The target is a BMC domain-containing protein, from a family known for building the shells of bacterial microcompartments. The site on it combines a helical patch of small nonpolar and aromatic side chains with more polar strands and loops alongside.

Target sequence: MPAAIGLIEVEGVAGIIIAADAAVKAAEVELLGWDSIGGFTTILFSGSISDVSAALSSGTEAARQVVEHVVAAPVTQPSEACIRFATNTVQRDAPVRSSALGLVETRGYAAHVYVDDEMAKTAAVDVVGVLTVHNRVVCSLVQGDVGAVREAIFRAQTRLETYPHLMSTSILPQPRPEVLQAFVRPSQGAGSV

Starting design, a 63-residue minibinder: SEEVREFYKEIRKMNDEFADAMTALALELLDQGYTMDETQEITDKKVDEFNEAIDEMKREFFS

This is the structural model for those sequences.
């Protein structure tokens, strides 16, 4: 059975999705779940001591490409950590769409609407989810082939070019299925209305 | 514990409903001609109120 649990925490949500993807690509770790507290988002994962160490290193490096606040550490009391992740555990058997994932973070809901309206008009992508952190950071998740995702992100950047509300944009060209299972929730008719 | 899990499930549901409501409100205000800055200010005030209500619920639950 796994001997260790690791934790990565970042400000916002896009950085944690990137960290989770890098971590599971770097080592044989199992993504257990995620949660957000006061503007920060945390993931937990498990594996051997050496796998967790490699995952922490790779996830941290990837997250630092997009955010400055990154905390990574092994978890010394795993049962207490698991309590905090009650609502966002990974559903490992859920079918996922194998395509690129774009992440667009805005501060506040007005900028979010501008961005989602623009990206939803890009015919080759779908807005597959919206994640919020403390209702201040709103992150849109879009899927499509990598070229279409790049175009959607470019349109979002252009739409907010004169506004200081675009916090970050990122692309995961080949996201791992367990990352999609953790962060992409089912959405029925909840697109841009 | 199950009580804590149920509490956070309710908080998540409230957050999801609130996010949908703020998205709809922002859309309506922009369609009525409010600027991005005006719309952001209005939705930010509602976020302040909601986040405080959630914080109070958490304080009550864990007291």
């Amino acid at each position: 059975m796994p001997a260790a649990i690791g934790l990565i925490e970042v400000e916002g949500v896009a950085g944690i999705i990137i960290a989770a993807d890098a971590a599971v690509k770097a080592a044989e770790v199992e993504l257990l779940g995620w949660d957000s507290i006061g503007g920060f988002t945390t993931i937990l994962f498990s594996g051997s001591i050496s796998d967790v160490s490699a995952a922490l290193s790779s996830g941290t490096e990837a997250a630092r490409q997009v955010v400055e606040h990154v905390v990574a550490a092994p978890v010394t009391q795993p049962s207490e950590a698991c309590i905090r992740f009650a609502t966002n555990t990974v559903q490992r058997d859920a079918p996922v769409r194998s395509s690129a994932l774009g992440l667009v973070e805005t501060r506040g809901y007005a900028a979010h609407v501008y961005v989602d309206d623009e990206m939803a008009k890009t015919a080759a992508v779908d807005v597959v989810g919206v994640l919020t952190v403390h209702n201040r950071v709103v992150c849109s998740l879009v899927q499509g082939d990598v070229g279409a995702v790049r175009e959607a992100i470019f349109r979002a950047q252009t739409r907010l070019e004169t506004y200081p509300h675009l916090m970050s944009t990122s692309i995961l060209p080949q996201p791992r299925p367990e990352v999609l299972q953790a962060f992409v929730r089912p959405s029925q008719g909840a697109g841009s209305v | 514990s199950e009580e804590v899990r149920e509490f956070y499930k309710e908080i998540r549901k409230m957050n999801d409903e609130f996010a949908d409501a703020m998205t709809a409100l922002a859309l309506e205000l922009l369609d009525q001609g409010y600027t991005m800055d005006e719309t952001q200010e209005i939705t930010d005030k509602k976020v302040d109120e909601f986040n405080e209500a959630i914080d109070e619920m958490k304080r009550e639950f864990f007291s």

All structures and binding outcomes here are computed predictions, not measurements.

On the binder's first helix, Ala19, Met22 and Ala26 lie against target Tyr109, while Leu27 and Leu30 cover target Val113. On its second helix, Met36 and Gln40 sit by target Ala110, and Val47, Asp48 and Asn51 meet the target stretch from His134 to Arg136. Each variant is made from, and compared with, the best design so far, called the working design. Substitutions always refer to the binder.

## Variant 1

Is L30F/D44T expected to favour binding or disfavour it?

Prediction: Neither, it seems, so the working design stays. Binder Phe30 keeps leucine's contacts with target Val113 and Tyr114 and adds Ala110. Meanwhile, position 44 loses a faint contact with target Arg136, and binder Ala26 leaves target Tyr109. The gains and losses may cancel.

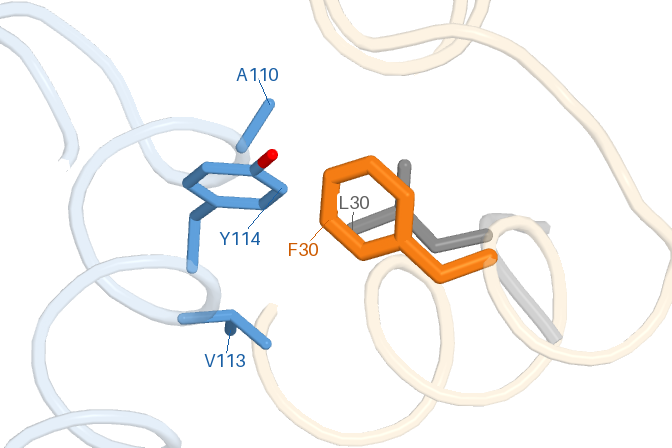
L30F beside target Ala110, Val113 and Tyr114, with the old side chain gray, the new one orange and target residues blue. The close-ups each come from a single predicted structure, whose polar contacts are dashed; the discussion ignores those that don't recur across predictions.

## Variant 2

Would N15F/M36Q/T39A/V47I help or hurt the interaction with the target?

Prediction: Hurt, badly, leaving no reliable bound structure. Binder Met36 had nestled among target Ala110, Ala111, Tyr114, Leu160, Tyr163 and His165. Polar glutamine may suit that largely nonpolar pocket poorly, and T39A trims a side chain that covered target Ala110, but no substitution can be singled out.

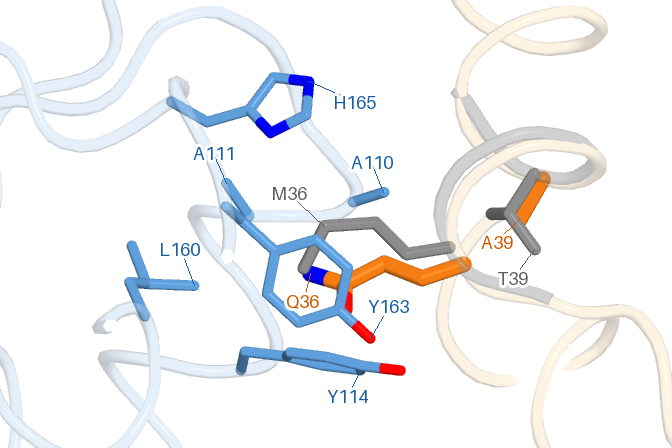
M36Q/T39A overlaid on the working design's pose, near target Ala110, Tyr114 and Tyr163.

## Variant 3

Is modelled binding preserved, improved, or reduced following K9N/R12K/T43E/N51A?

Prediction: Greatly reduced, and the binder cannot be placed with confidence. Alanine cannot make binder Asn51's hydrogen bonds to target Asn135 and the His134 backbone, while T43E brings a charge near target Tyr109. Either could matter more than binder positions 9 and 12, which had little or no contact.

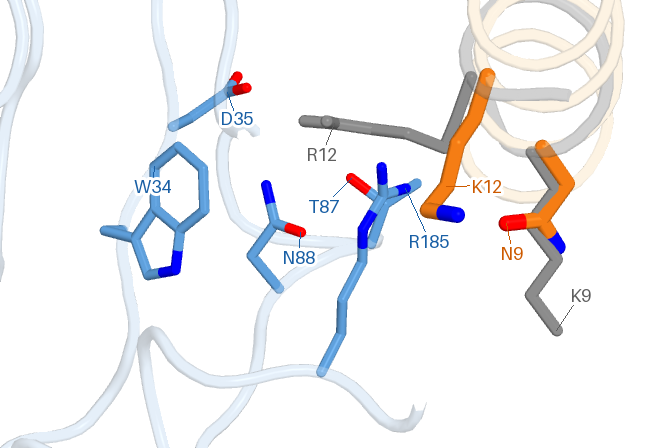
K9N/R12K overlaid on the working design's pose, near target Asp35, Thr87 and Asn88.

## Variant 4

Should we expect N15P/D48Q to favour binding or disfavour it?

Prediction: Disfavour it strongly, with no dependable pose. Binder Asn15 only grazed target Asn135, but proline tends to disrupt a helix. Neutral glutamine also gives up binder Asp48's salt bridge to target Arg136, so both are plausible causes.

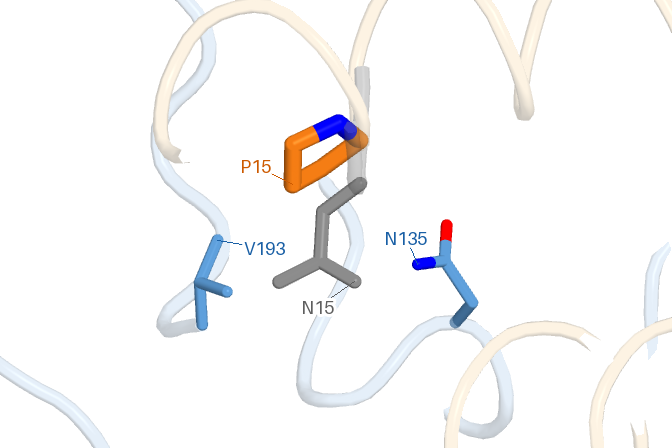
N15P with target Asn135 and Val193.

## Variant 5

Would M36K/Q40E/V47L/D48E help or hurt at this site?

Prediction: Hurt severely, leaving the binding position unresolved. Charges replace binder Met36, in its pocket, and Gln40, which hydrogen-bonded to the backbone of target Arg107 and Ala110. Burying them is probably costly, though the milder substitutions near target Arg136 may contribute.

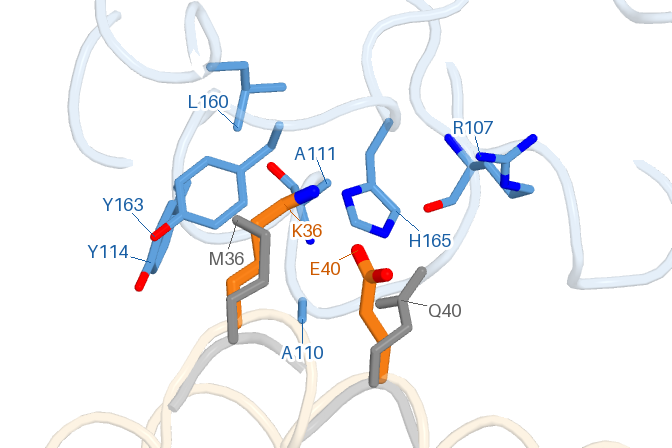
M36K/Q40E overlaid on the working design's pose, near target Arg107, Ala110 and Tyr114.

## Variant 6

Does K9R/N15K/T23A/L30Y preserve, improve, or reduce predicted binding?

Prediction: Reduces it sharply. Binder Leu30 had rested on target Val113 and Tyr114, where tyrosine adds bulk and a hydroxyl group. The other positions touched the target lightly at most, and without a trustworthy new structure the cause is unclear.

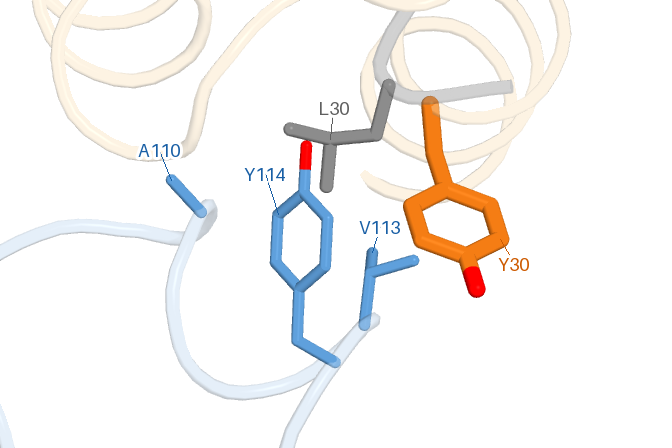
L30Y beside target Ala110, Val113 and Tyr114.

## Variant 7

Is A19K expected to favour binding or disfavour it?

Prediction: Favour it, and A19K enters the working design. Binder Ala19 touched target Tyr109, whereas lysine reaches target Val130 and Thr132 and hydrogen-bonds to the Val130 backbone. The gain belongs to this substitution alone, probably because a long nonpolar stem can pack while its amino tip donates a hydrogen bond.

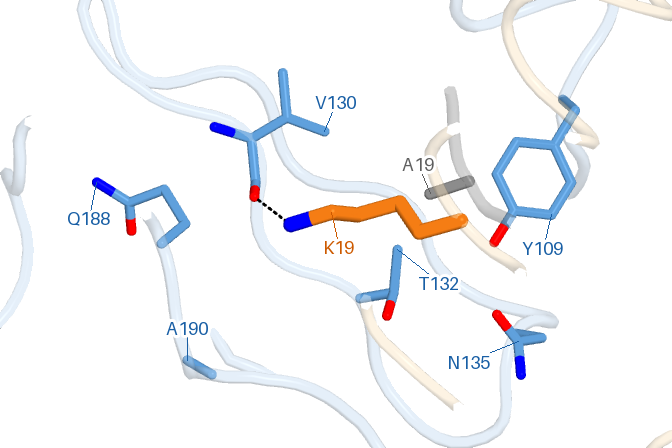
A19K with target Tyr109, Val130 and Thr132.

## Variant 8

Would D16E/F50N help or hurt the interaction?

Prediction: Hurt. Binder position 16 loses a marginal contact with target Gln188, and position 50 skims target Asn135 both before and after. These contacts explain little, although removing phenylalanine might loosen the binder's own packing.

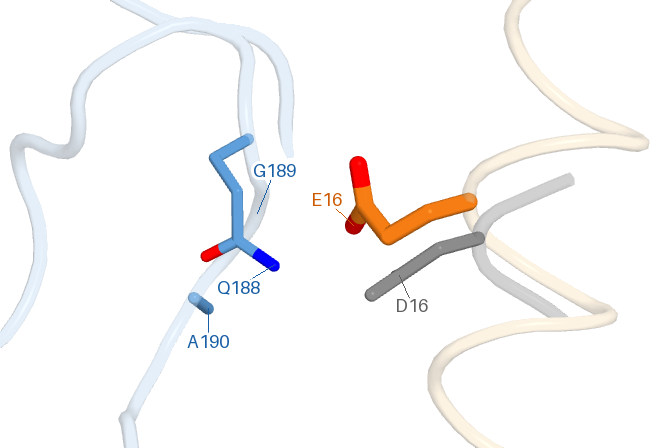
D16E near target Gln188, Gly189 and Ala190.

## Variant 9

Is computed binding preserved, improved, or reduced following M36W/T43V?

Prediction: Much reduced, with no convincing complex. Tryptophan may be too bulky for the space binder Met36 filled beside target Tyr114 and Tyr163. Binder Thr43 only brushed target Tyr109, but its replacement could share the blame.

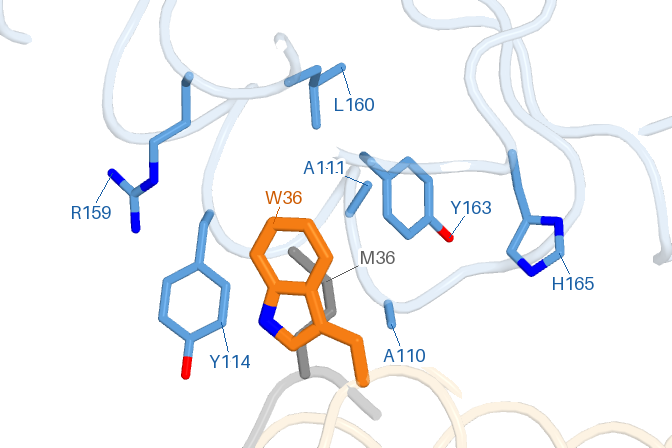
M36W among target Tyr114, Leu160, Tyr163 and His165.

## Variant 10

Does D16E/K19H favour modelled binding or disfavour it?

Prediction: Disfavours it. Binder His19 touches target Tyr109, Val130 and Thr132 but lacks lysine's hydrogen bond to the Val130 backbone. That bond may be worth more than the added packing, though D16E again loses its light touch on target Gln188 and may contribute.

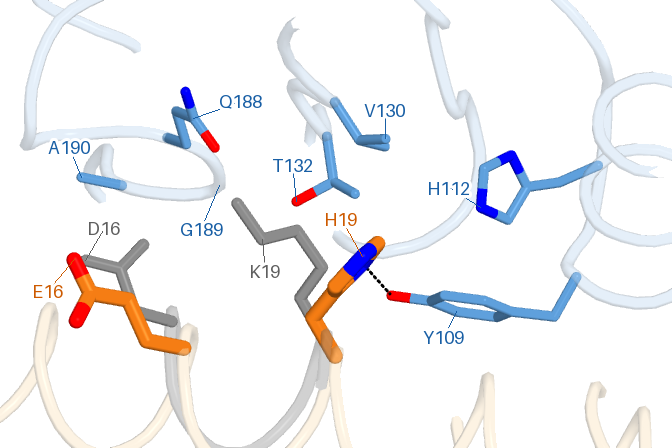
D16E/K19H with target Tyr109, Val130, Thr132 and Gln188.

## Variant 11

Would D37Y/V47E help or hurt the binder's hold on the target?

Prediction: Hurt a great deal, and no clear pose emerges. Binder Val47 was tucked against target Tyr109, Asn135 and Arg136. Glutamate may be too buried there, even with an arginine nearby. D37Y, on the fringe of target His165, cannot be judged separately.

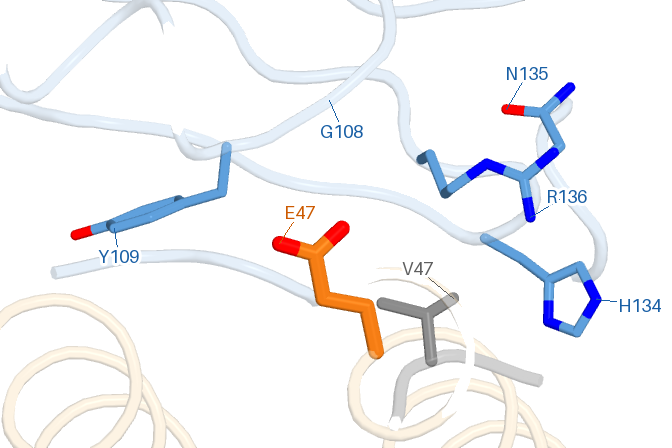
V47E beside target Tyr109, Asn135 and Arg136.

## Variant 12

After F18V/L27I, is predicted binding preserved, improved, or reduced?

Prediction: Reduced. Binder positions 18 and 27 still meet target Asn135 and Val113, respectively. Elsewhere, binder Gln40 loses its hold on target Ala110, which may outweigh gains such as a salt bridge from binder Asp44 to target Arg136. Both new side chains also branch near the backbone, which helices tend to tolerate less well.

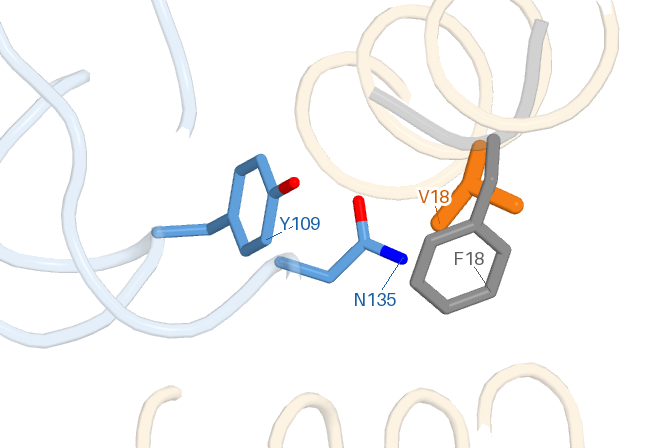
F18V with target Tyr109 and Asn135.

## Variant 13

Should we expect Y8K/A26H/M36R/D48T to favour binding or disfavour it?

Prediction: Disfavour it heavily, leaving the binder's placement uncertain. M36R brings a charge to the nonpolar pocket, D48T removes the salt bridge to target Arg136, and A26H may crowd target Tyr109. Any of these could be responsible.

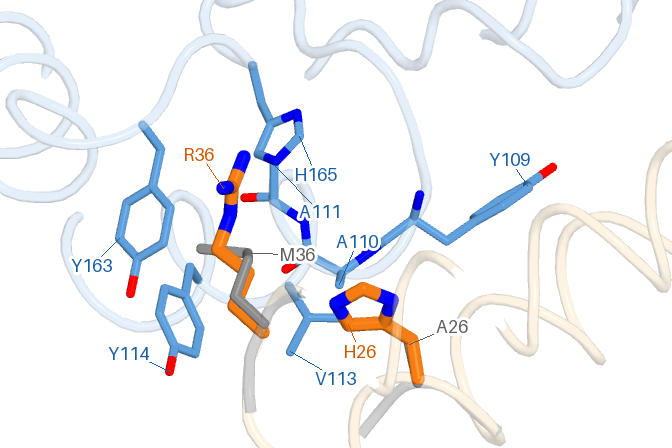
A26H/M36R overlaid on the working design's pose, near target Tyr109, Val113 and Tyr163.

## Variant 14

Would T23I/M36L help or hurt the interaction with the target?

Prediction: Help, and both join A19K in the working design. Where binder Thr23 made only glancing contact, isoleucine settles against target Tyr109 and His112. Binder Leu36 keeps target Tyr114, Tyr163 and His165 but gives up Ala110 and Ala111. Better nonpolar cover of the rings near position 23 may explain the gain, though neither substitution is tested alone.

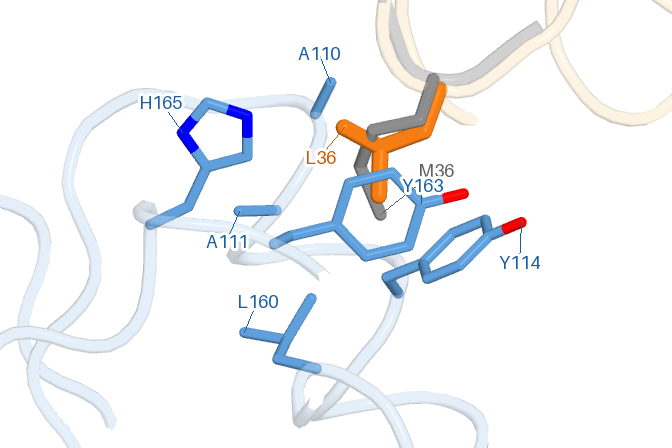
M36L among target Ala110, Tyr114, Tyr163 and His165.

## Variant 15

Is modelled binding preserved, improved, or reduced following K13E/K19M/D20N/T43V?

Prediction: Greatly reduced, even though binder Val43 now lies against target Tyr109. Binder Met19 keeps lysine's packing but loses the hydrogen bond to target Val130, and binder Gln40 loses one to the target Ala111 backbone. This again suggests that lysine's tip matters, without isolating it. Binder positions 13 and 20 make no lasting contact.

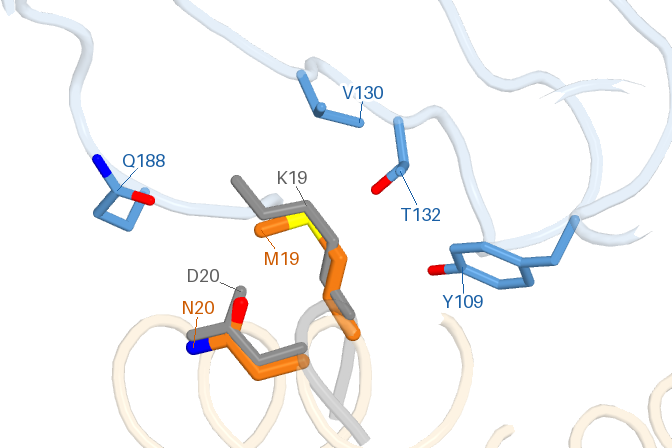
K19M/D20N with target Tyr109, Val130 and Thr132.

## Variant 16

Does N15Q/D48Y favour predicted binding or disfavour it?

Prediction: Disfavours it strongly. Binder Gln15 retains the hydrogen bond to target Asn135 that asparagine makes in the working design. Binder Tyr48, however, finds no steady partner, so the lost salt bridge to target Arg136 is the likelier cause.

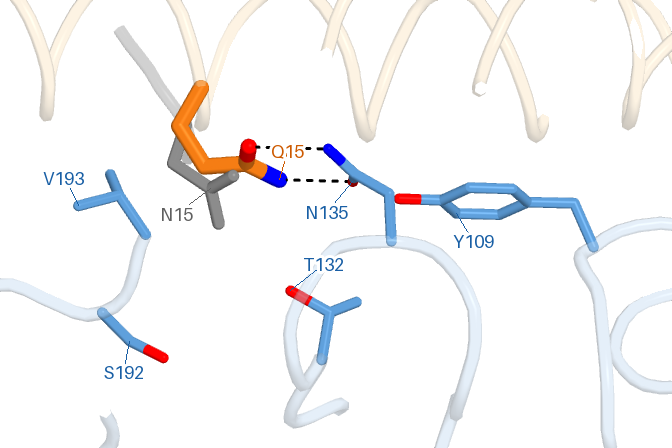
N15Q near target Asn135, Ser192 and Val193.

## Variant 17

Would Y8L/L27K/L30F/Q40I help or hurt the interaction?

Prediction: Help, and all four pass into the working design. Binder Ile40 rests on target Ala110 and His165, giving up glutamine's backbone hydrogen bonds. Binder Lys27 and Phe30 keep their predecessors' contacts, while Leu8 just reaches target Val193. Binder Arg12 also gains contact with that valine, and binder Asn15 hydrogen-bonds to the target Ser192 backbone. Nonpolar fit at position 40 and these contacts with the target's tail may both contribute.

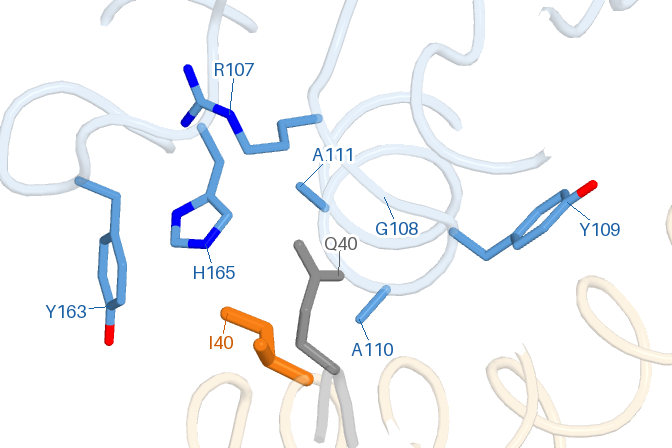
Q40I with target Arg107, Ala110 and His165.

## Variant 18

Does R12M/F18W/A26K/V47A preserve, improve, or reduce computed binding?

Prediction: Reduces it drastically, with no reliable bound arrangement. R12M removes a salt bridge to target Asp35, and V47A shrinks a side chain that fitted against target Tyr109, Asn135 and Arg136. F18W and A26K add bulk by target Asn135 and Val113, respectively. Lost contacts and crowding could both be at work.

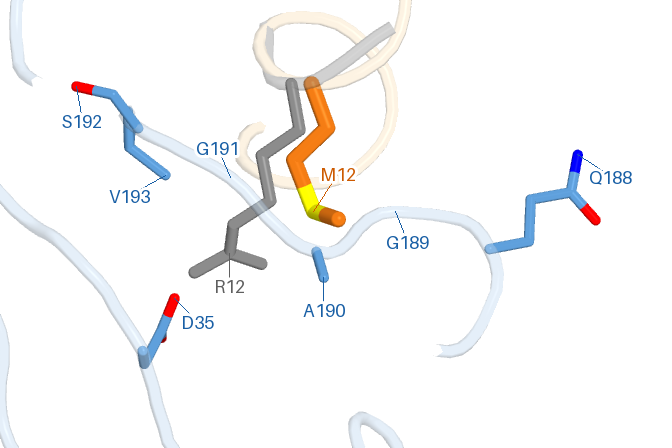
R12M overlaid on the working design's pose, near target Asp35, Gly189 and Val193.

## What the target wants

The best design overall is variant 17, carrying Y8L/A19K/T23I/L27K/L30F/M36L/Q40I. It is predicted to bind far better than the starting design, with a confidently modelled interface.

Final sequence: SEEVREFLKEIRKMNDEFKDAMIALAKELFDQGYTLDETIEITDKKVDEFNEAIDEMKREFFS

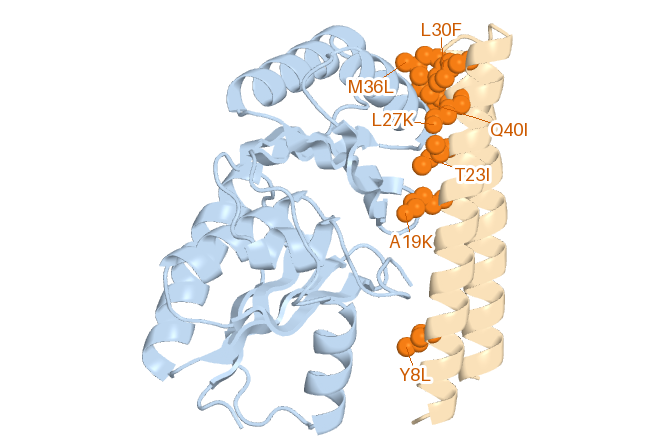
The final complex, with the target pale blue, the binder pale orange and side chains that differ from the start as orange spheres.

The predictions favour nonpolar cover over the target's helical patch. Binder Met22, Ile23 and Val47 surround target Tyr109, while binder Ala26, the side chain of Lys27 and either leucine or phenylalanine at position 30 cover target Val113. The pocket by target Tyr114 and Tyr163 suits a medium-sized nonpolar residue, leucine or methionine, at binder position 36. Nearby, position 40 accepts isoleucine, so its hydrogen bonds appear dispensable.

Around this patch, the predictions favour specific polar partners. Lysine at binder position 19, reaching the target Val130 backbone, has the clearest support. Variants with several substitutions also argue for keeping binder Asp48 opposite target Arg136, binder Arg12 opposite target Asp35, and binder Asn15 and Asn51 beside target Asn135.

The changes to avoid, with the caution that each came alongside others, are polar, charged or very bulky residues at binder position 36, a charged or undersized one at 47, proline within the first helix, and loss of the lysine at 19 or the negative charge at 48.